Target, an ankyrin repeat protein from Ancylostoma: MVDQQDNNQETPMHLVCHNGYMEAVSLLHEFGARLDILDEEERVSLHRAASEGQTAVVRQLVKWDKRLMVHKDEHGNTPLHLAAEYGKGLCYE

Starting binder, a nanobody: EVQLVESGGGLVQAGGSLRLSCVASGITVSTAIIAWYRQPPGNERDWVATIVGERIKYADSVKGRFTVSRDNAKNTLYLQMNSLEPEDTATYYCWDLVRDIWGQGTLVTVSS

A model of the two together, with the target as the first chain:
Amino acid sequence: MVDQQDNNQETPMHLVCHNGYMEAVSLLHEFGARLDILDEEERVSLHRAASEGQTAVVRQLVKWDKRLMVHKDEHGNTPLHLAAEYGKGLCYE
Amino acid sequence: EVQLVESGGGLVQAGGSLRLSCVASGITVSTAIIAWYRQPPGNERDWVATIVGERIKYADSVKGRFTVSRDNAKNTLYLQMNSLEPEDTATYYCWDLVRDIWGQGTLVTVSS
Repeated sequence: MVDQQDNNQETPMHLVCHNGYMEAVSLLHEFGARLDILDEEERVSLHRAASEGQTAVVRQLVKWDKRLMVHKDEHGNTPLHLAAEYGKGLCYE
Repeated sequence: EVQLVESGGGLVQAGGSLRLSCVASGITVSTAIIAWYRQPPGNERDWVATIVGERIKYADSVKGRFTVSRDNAKNTLYLQMNSLEPEDTATYYCWDLVRDIWGQGTLVTVSS
């Protein structure tokens, strides 16, 4: 199934968003991959893209459903919080 | 280790048929999400088809001519190509899109 979860409750979409595989993200979406499934940390795929600074993926996911930007993971972090933390790391480097 | 190995390419005349194979090891094709891509000489890679479970989607340029199938006992994905045209000339690849693993490709040349 397109949304089959692994042992960490991650879907294919979580994995490809984390790794920034834009072509894979688009293909999975065409097959109806959901953007709102939670992994074991209560994260949607947008959290995974944001935490890794996958800017192209973040833009595409937000274009599809911007309401996901306010979803909080188990630590209370939104994708927006994670994107901001990634940017701070880059600034200090 | 995960590997994908394409085979079955060759020279064929326009209107002909070929069957390509993508043999997987280290993953199971029945649960994997695998796409066929092709790269015409001197051009960018083009999407051909993707299989997810029992669902298959095709590029408009190949619909009705190309068919994807699986043989789970051989852990193999096939691309049956019928009514081949010179524009189908390309190196054909299979891709595990979740793991970002590509095969080495197999060349198909369609002559007029």

The site was a largely hydrophobic, helical surface formed by target P12, L15, V16, E23, A24, L27, L28, E30 and F31, with M1, V2, Q4 and Y21 in loops. The nanobody's CDR2 gathered around target F31, CDR1 met target P12 and L28, and CDR3 lay across the helices and reached target Y21. All structures and outcomes here were computed predictions, not laboratory measurements. Numbering is sequential along each chain, and each design was compared with its parent, the best design so far.

## Design 1

V98→D + D100→S ranked far worse than the starting nanobody. In CDR3, V98 had packed against target P12 and L15, and D100 against target Y21. The variant could not be placed reliably. Putting a charge against nonpolar side chains was a plausible cause, though the serine may also have mattered.

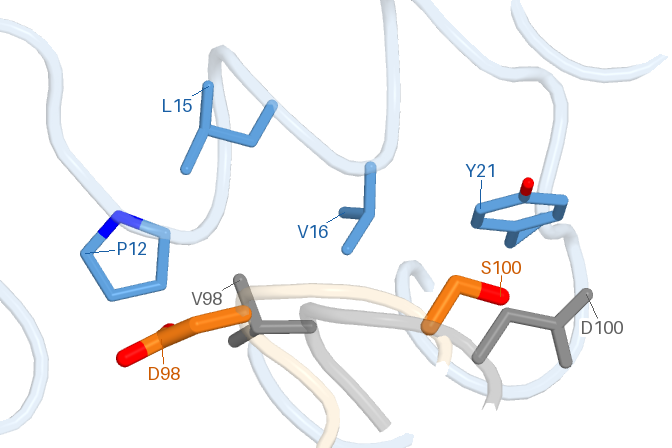
V98→D + D100→S near target P12, L15, V16 and Y21, with old side chains gray, new ones orange and target residues blue. Dashes in these pictures mark polar contacts in a single prediction; the text goes by what most predictions agree on, which may be fewer bonds.

## Design 2

R55→E + L97→I ranked better and became the parent. In CDR2, glutamate gave up arginine's hydrogen bond to the backbone of target F31 but still rested against that residue. In CDR3, isoleucine kept leucine's hydrophobic partners, target A24, L27 and L28. These contacts did not explain the gain.

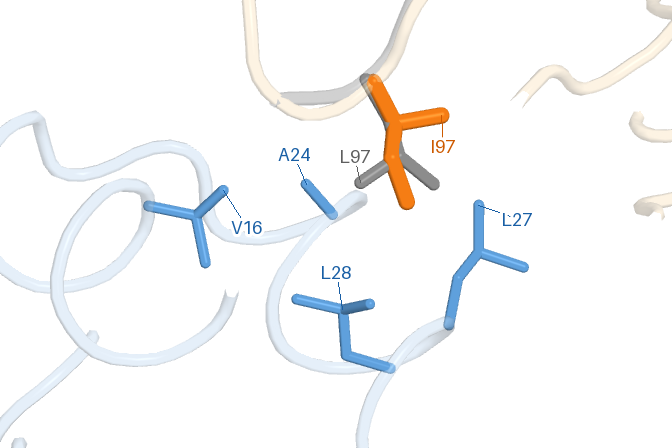
L97→I among target V16, A24, L27 and L28.

## Design 3

With T28→I + V52→K, the nanobody ranked far worse. Binder T28 in CDR1 had made no lasting contact, whereas V52 in CDR2 had sat against target V2 and F31. No dependable pose emerged, perhaps because a long, charged lysine suited that hydrophobic spot poorly.

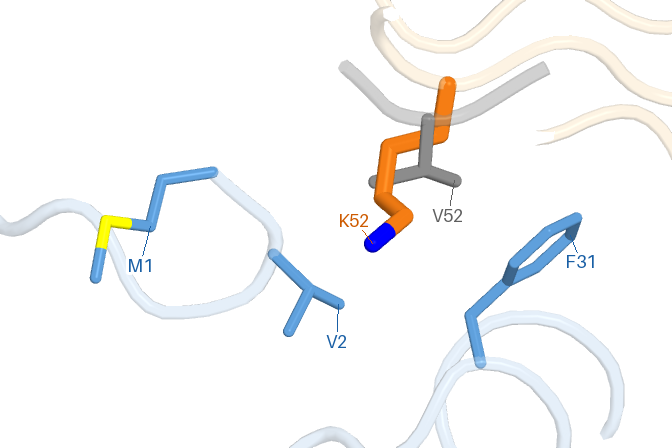
V52→K beside target M1, V2 and F31.

## Design 4

I33→V + I56→L + I97→L ranked far worse. I33 in CDR1 had touched target P12 and L28, I97 had covered target A24, L27 and L28, and I56 in CDR2 had lacked a steady partner. The new pose was uncertain. Since the starting nanobody had accommodated L97, shortening residue 33 may have contributed.

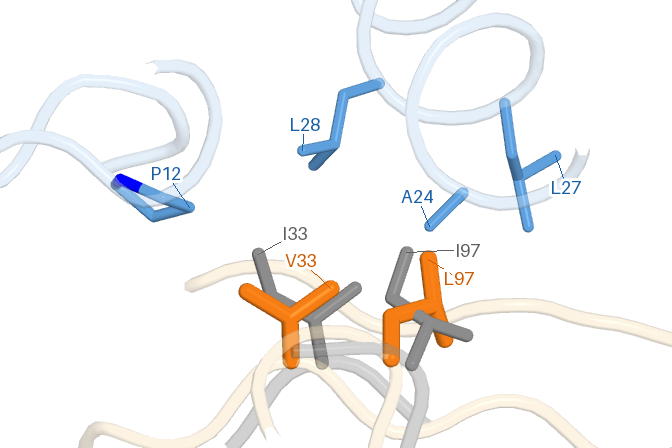
I97→L + I33→V with target P12, A24, L27 and L28.

## Design 5

The CDR3 pair I97→T + V98→L ranked far worse. The smaller, polar threonine only grazed target V16, Y21, A24 and L27. Leucine kept target P12 but lost L15 and V16, and binder framework W47 left target L27. Thinner hydrophobic packing probably accounted for the drop.

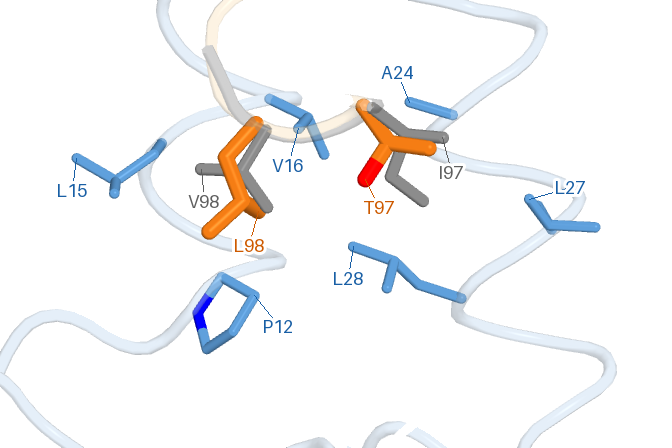
I97→T + V98→L with target P12, L15, V16, A24, L27 and L28.

## Design 6

I56→V + D100→N ranked better, and both edits were carried forward. V56 brushed target F31, where isoleucine had made no steady contact, and N100 lay against target Y21 as aspartate had. A neutral amide of similar size may have suited that aromatic neighbor, but neither edit was tested alone.

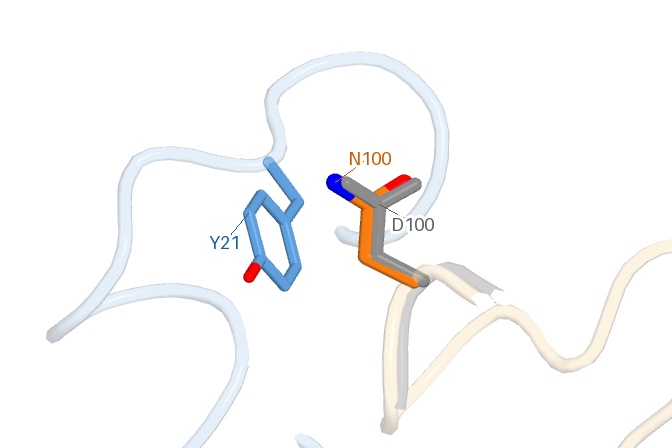
D100→N beside target Y21.

## Design 7

T50→S + N100→R ranked far worse than the new parent. T50 in CDR2 had leaned on target F31, and N100 on target Y21. Serine removed a methyl group, while arginine added length and charge. Either could have disturbed the fit, and the model settled on no clear pose.

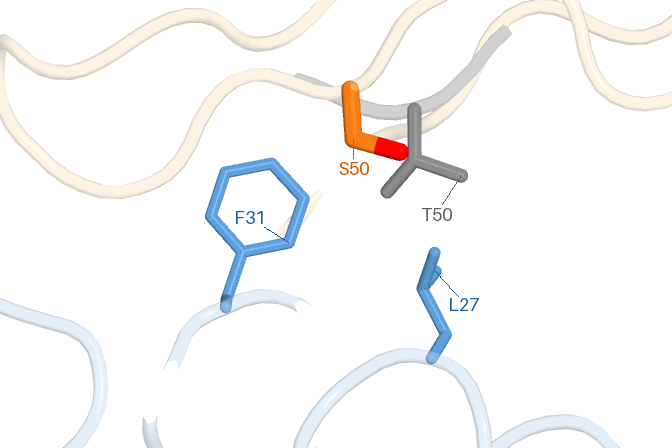
T50→S near target L27 and F31.

## Design 8

Combining I33→M + I97→P gave a far worse ranking. Methionine reached target L27, L28 and F31 but let go of P12. Proline retained target A24 and L27 while losing L28. Its short ring offered less reach and may also have constrained the CDR3 backbone unfavorably.

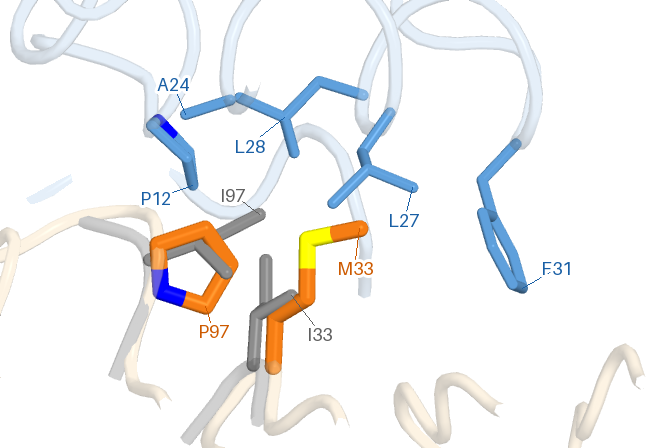
I97→P + I33→M with target P12, A24, L27, L28 and F31.

## Design 9

I33→Y + I34→M + I97→F ranked better and took over as parent. Tyrosine kept target P12, lost L28 and formed a hydrogen bond to the backbone of target M1. Phenylalanine covered target A24, L27 and L28 with a broader hydrophobic surface. M34 in CDR1 made no steady contact, like isoleucine before it, and binder W95 lost target A24. The aromatic pair plausibly helped, although no edit's share was isolated.

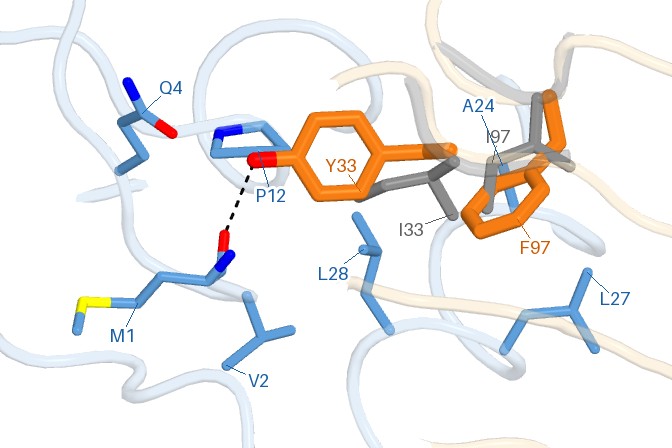
I97→F + I33→Y with target residues including M1, P12, A24, L27 and L28.

## Design 10

E55→W + V56→F ranked far worse. Binder residue 55 still packed against target F31, and residue 56 still only skimmed it. Binder Y33 even gained target L28, and K57 a hydrogen bond to the backbone of target E30. The contacts left this decline unexplained.

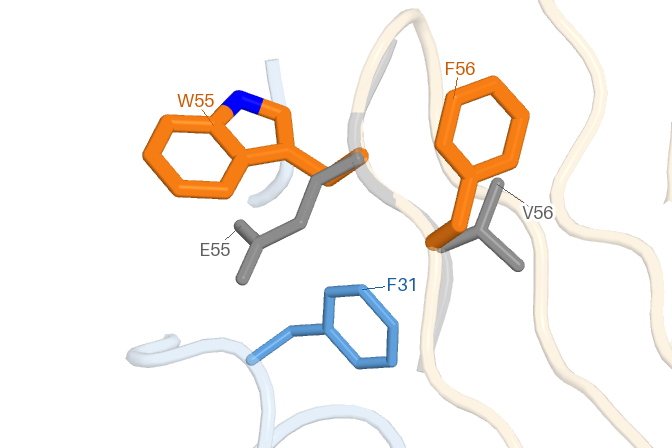
E55→W + V56→F beside target F31.

## Design 11

The triple edit Y33→H + V52→P + W95→L ranked far worse. In the parent, Y33 had engaged target M1 and P12, V52 target V2 and F31, and W95 in CDR3 target E23 and L27. Shrinking two aromatics while adding a proline may have unsettled all three patches, and no reliable pose remained.

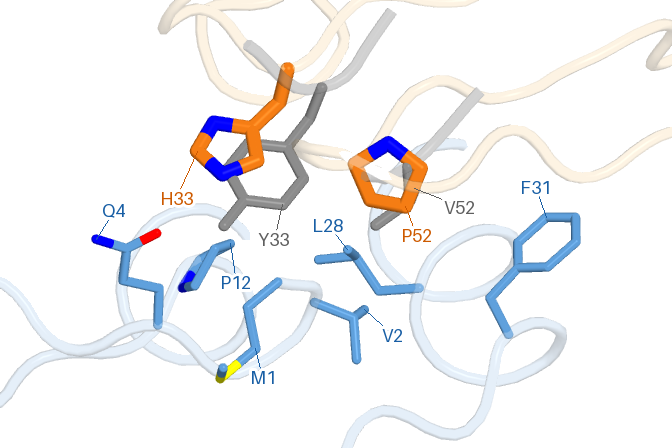
Y33→H + V52→P with target M1, V2, Q4, P12, L28 and F31.

## Design 12

G53→F + E55→D ranked worse. In CDR2, phenylalanine packed against target M1, which glycine had hardly reached. Aspartate kept target F31, and binder Y33 gained target L28. The added contacts did not account for the result, though losing glycine's backbone freedom was a possible cost.

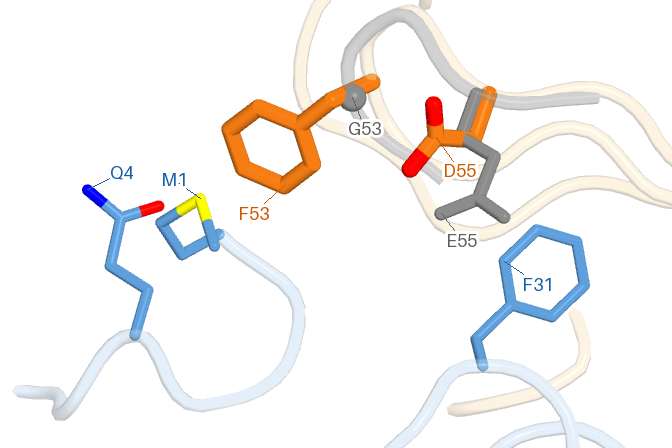
G53→F + E55→D near target M1, Q4 and F31.

## Design 13

The ranking was far worse for T50→R + V98→G. A long, charged side chain replaced the threonine beside target F31, and glycine removed the side chain that had met target L15 and V16. With the pose unresolved, crowding at one position and a gap at the other remained inferences.

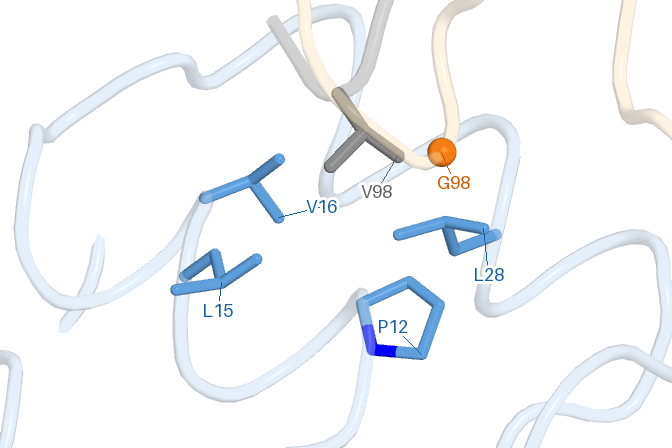
V98→G near target P12, L15, V16 and L28.

## Design 14

V52→W + R99→E ranked far worse. Tryptophan may have been too bulky for valine's place against target V2 and F31. The charge reversal in CDR3 affected a residue that had only grazed target Y21. No trustworthy pose showed what either replacement did.

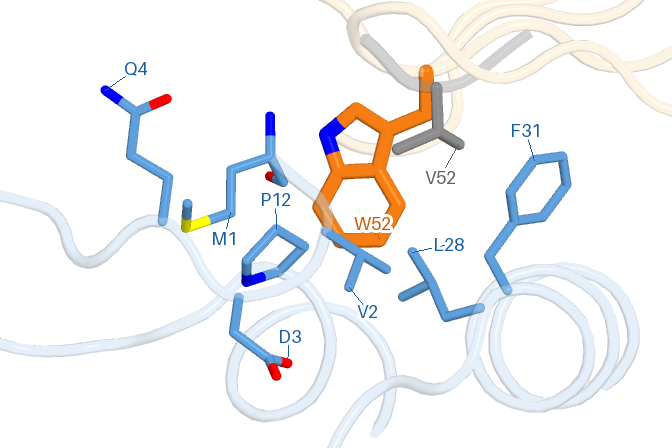
V52→W, laid onto the parent's pose, with target residues including M1, V2 and F31.

## Design 15

With T50→I + E55→L, the design ranked far worse. Isoleucine touched target L27 as well as F31, while leucine lost steady contact. Binder W47 gained target F31, but V52 lost it. Binder Y33 also lost its hydrogen bond to target M1, and Y37 its packing against target E23. Extra hydrophobicity seemed to rearrange the interface at the expense of existing contacts.

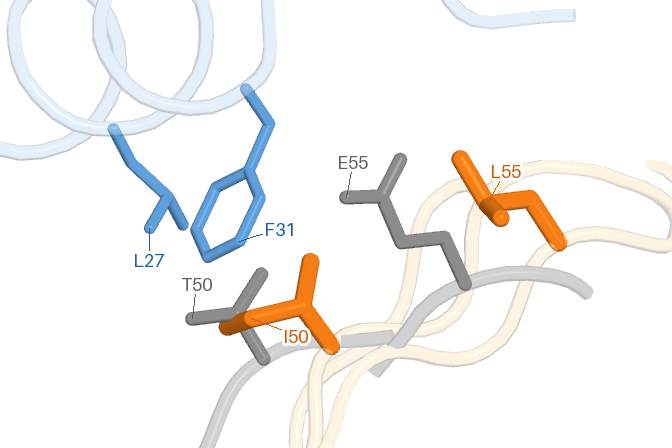
T50→I + E55→L beside target L27 and F31.

## Design 16

G53→K + V56→E ranked far worse. Both CDR2 positions stayed marginal, brushing target M1 and F31 respectively, and binder Y33 picked up target L28. The contacts offered no explanation, although the new charges or the loss of glycine might have affected the loop.

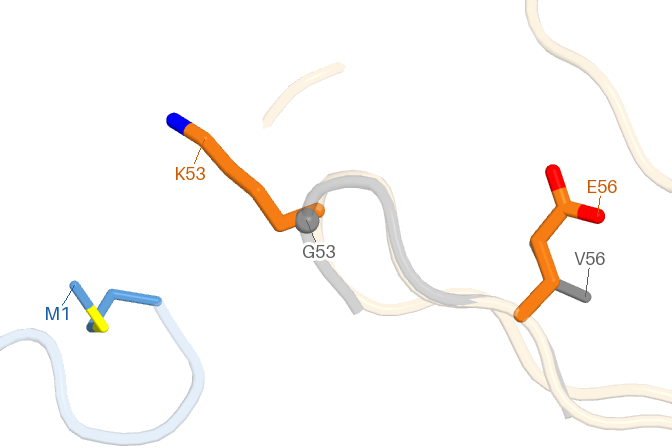
G53→K + V56→E with target M1.

## Design 17

The adjacent edits V98→P + R99→S ranked far worse. V98 had rested on target L15 and V16, with R99 lightly touching target Y21. Proline may have bent CDR3 away from that patch, but the variant's placement was too uncertain to tell.

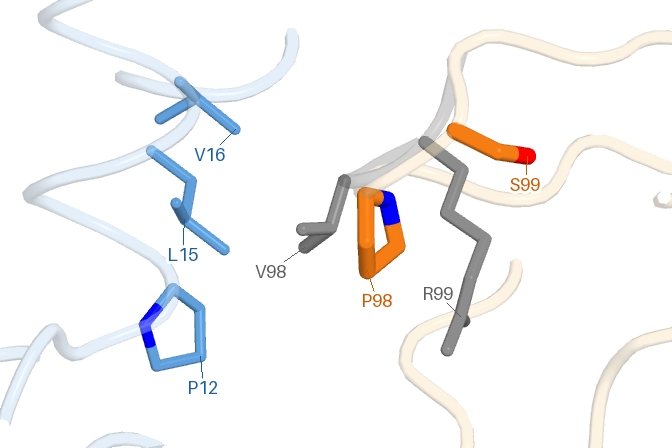
V98→P + R99→S, laid onto the parent's pose, near target P12, L15 and V16.

## Design 18

Y33→I + V52→M + V56→I ranked far worse. Isoleucine lacked the hydroxyl that tyrosine had offered target M1, and methionine lengthened the side chain facing target V2 and F31. No convincing pose was found. Because binder I33 and I56 had coexisted in earlier parents, suspicion fell mainly on M52.

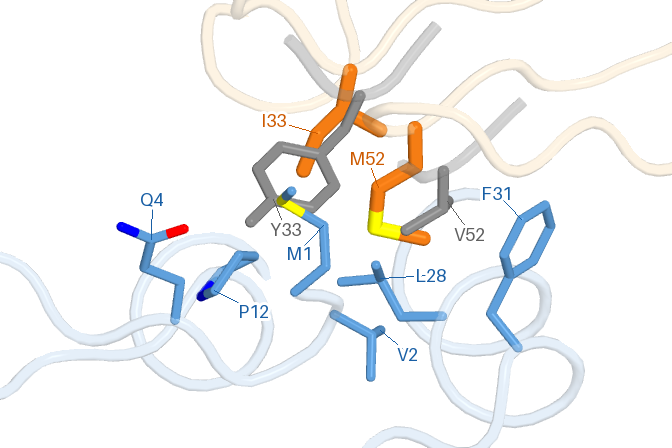
V52→M + Y33→I with target M1, V2, Q4, P12, L28 and F31.

## Design 19

K57→F + N100→S ranked far worse than the parent. K57 in CDR2 had lain against target F31, and N100 against target Y21. A rigid ring may have been a poor substitute for lysine's flexible chain, or serine too short, but no reliable pose distinguished these possibilities.

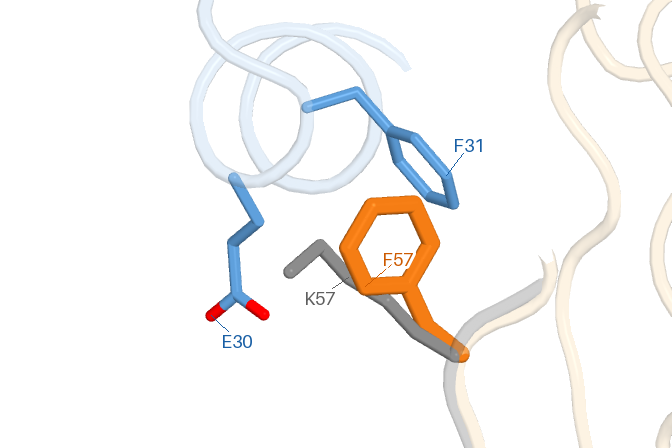
K57→F, laid onto the parent's pose, beside target E30 and F31.

## The resulting nanobody

Design 9 was the best overall: EVQLVESGGGLVQAGGSLRLSCVASGITVSTAYMAWYRQPPGNERDWVATIVGEEVKYADSVKGRFTVSRDNAKNTLYLQMNSLEPEDTATYYCWDFVRNIWGQGTLVTVSS

It carried I33→Y + I34→M + R55→E + I56→V + L97→F + D100→N, ranked far better than the start and had a confidently predicted interface.

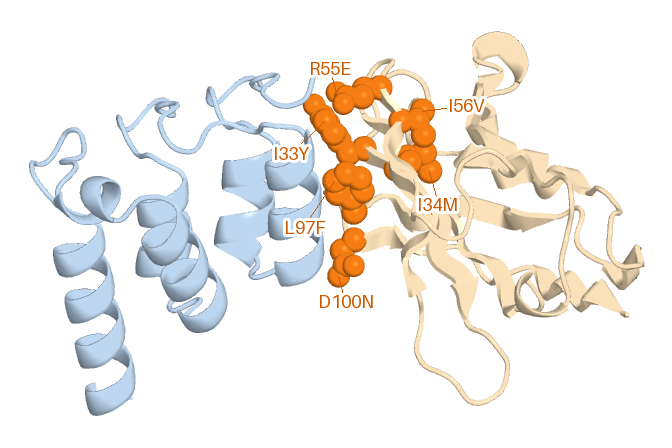
The whole final complex, with the target pale blue, the binder pale orange and side chains that differ from the start as orange spheres.

## What the predictions favored

Because edits always came in groups, preferences at single positions were inferred. The predictions favored a hydrophobic CDR3 core: a large nonpolar residue such as F97 over target A24, L27 and L28, compact V98 against target L15 and V16, and W95 on target E23 and L27. Around it, Y33 hydrogen-bonded to the backbone of target M1, framework Y37 hydrogen-bonded to target E23, and neutral N100 met target Y21. Target F31 was best served by small, branched T50 and V52 alongside the longer, flexible E55 and K57.

The predictions disfavored every design that replaced binder T50, V52 or V98, introduced proline into a loop, or gave G53 a side chain. Added bulk or extra contacts in CDR2 brought no improvement. They favored keeping that loop's close fit around target F31 and placing the larger aromatic side chains at binder positions 33 and 97.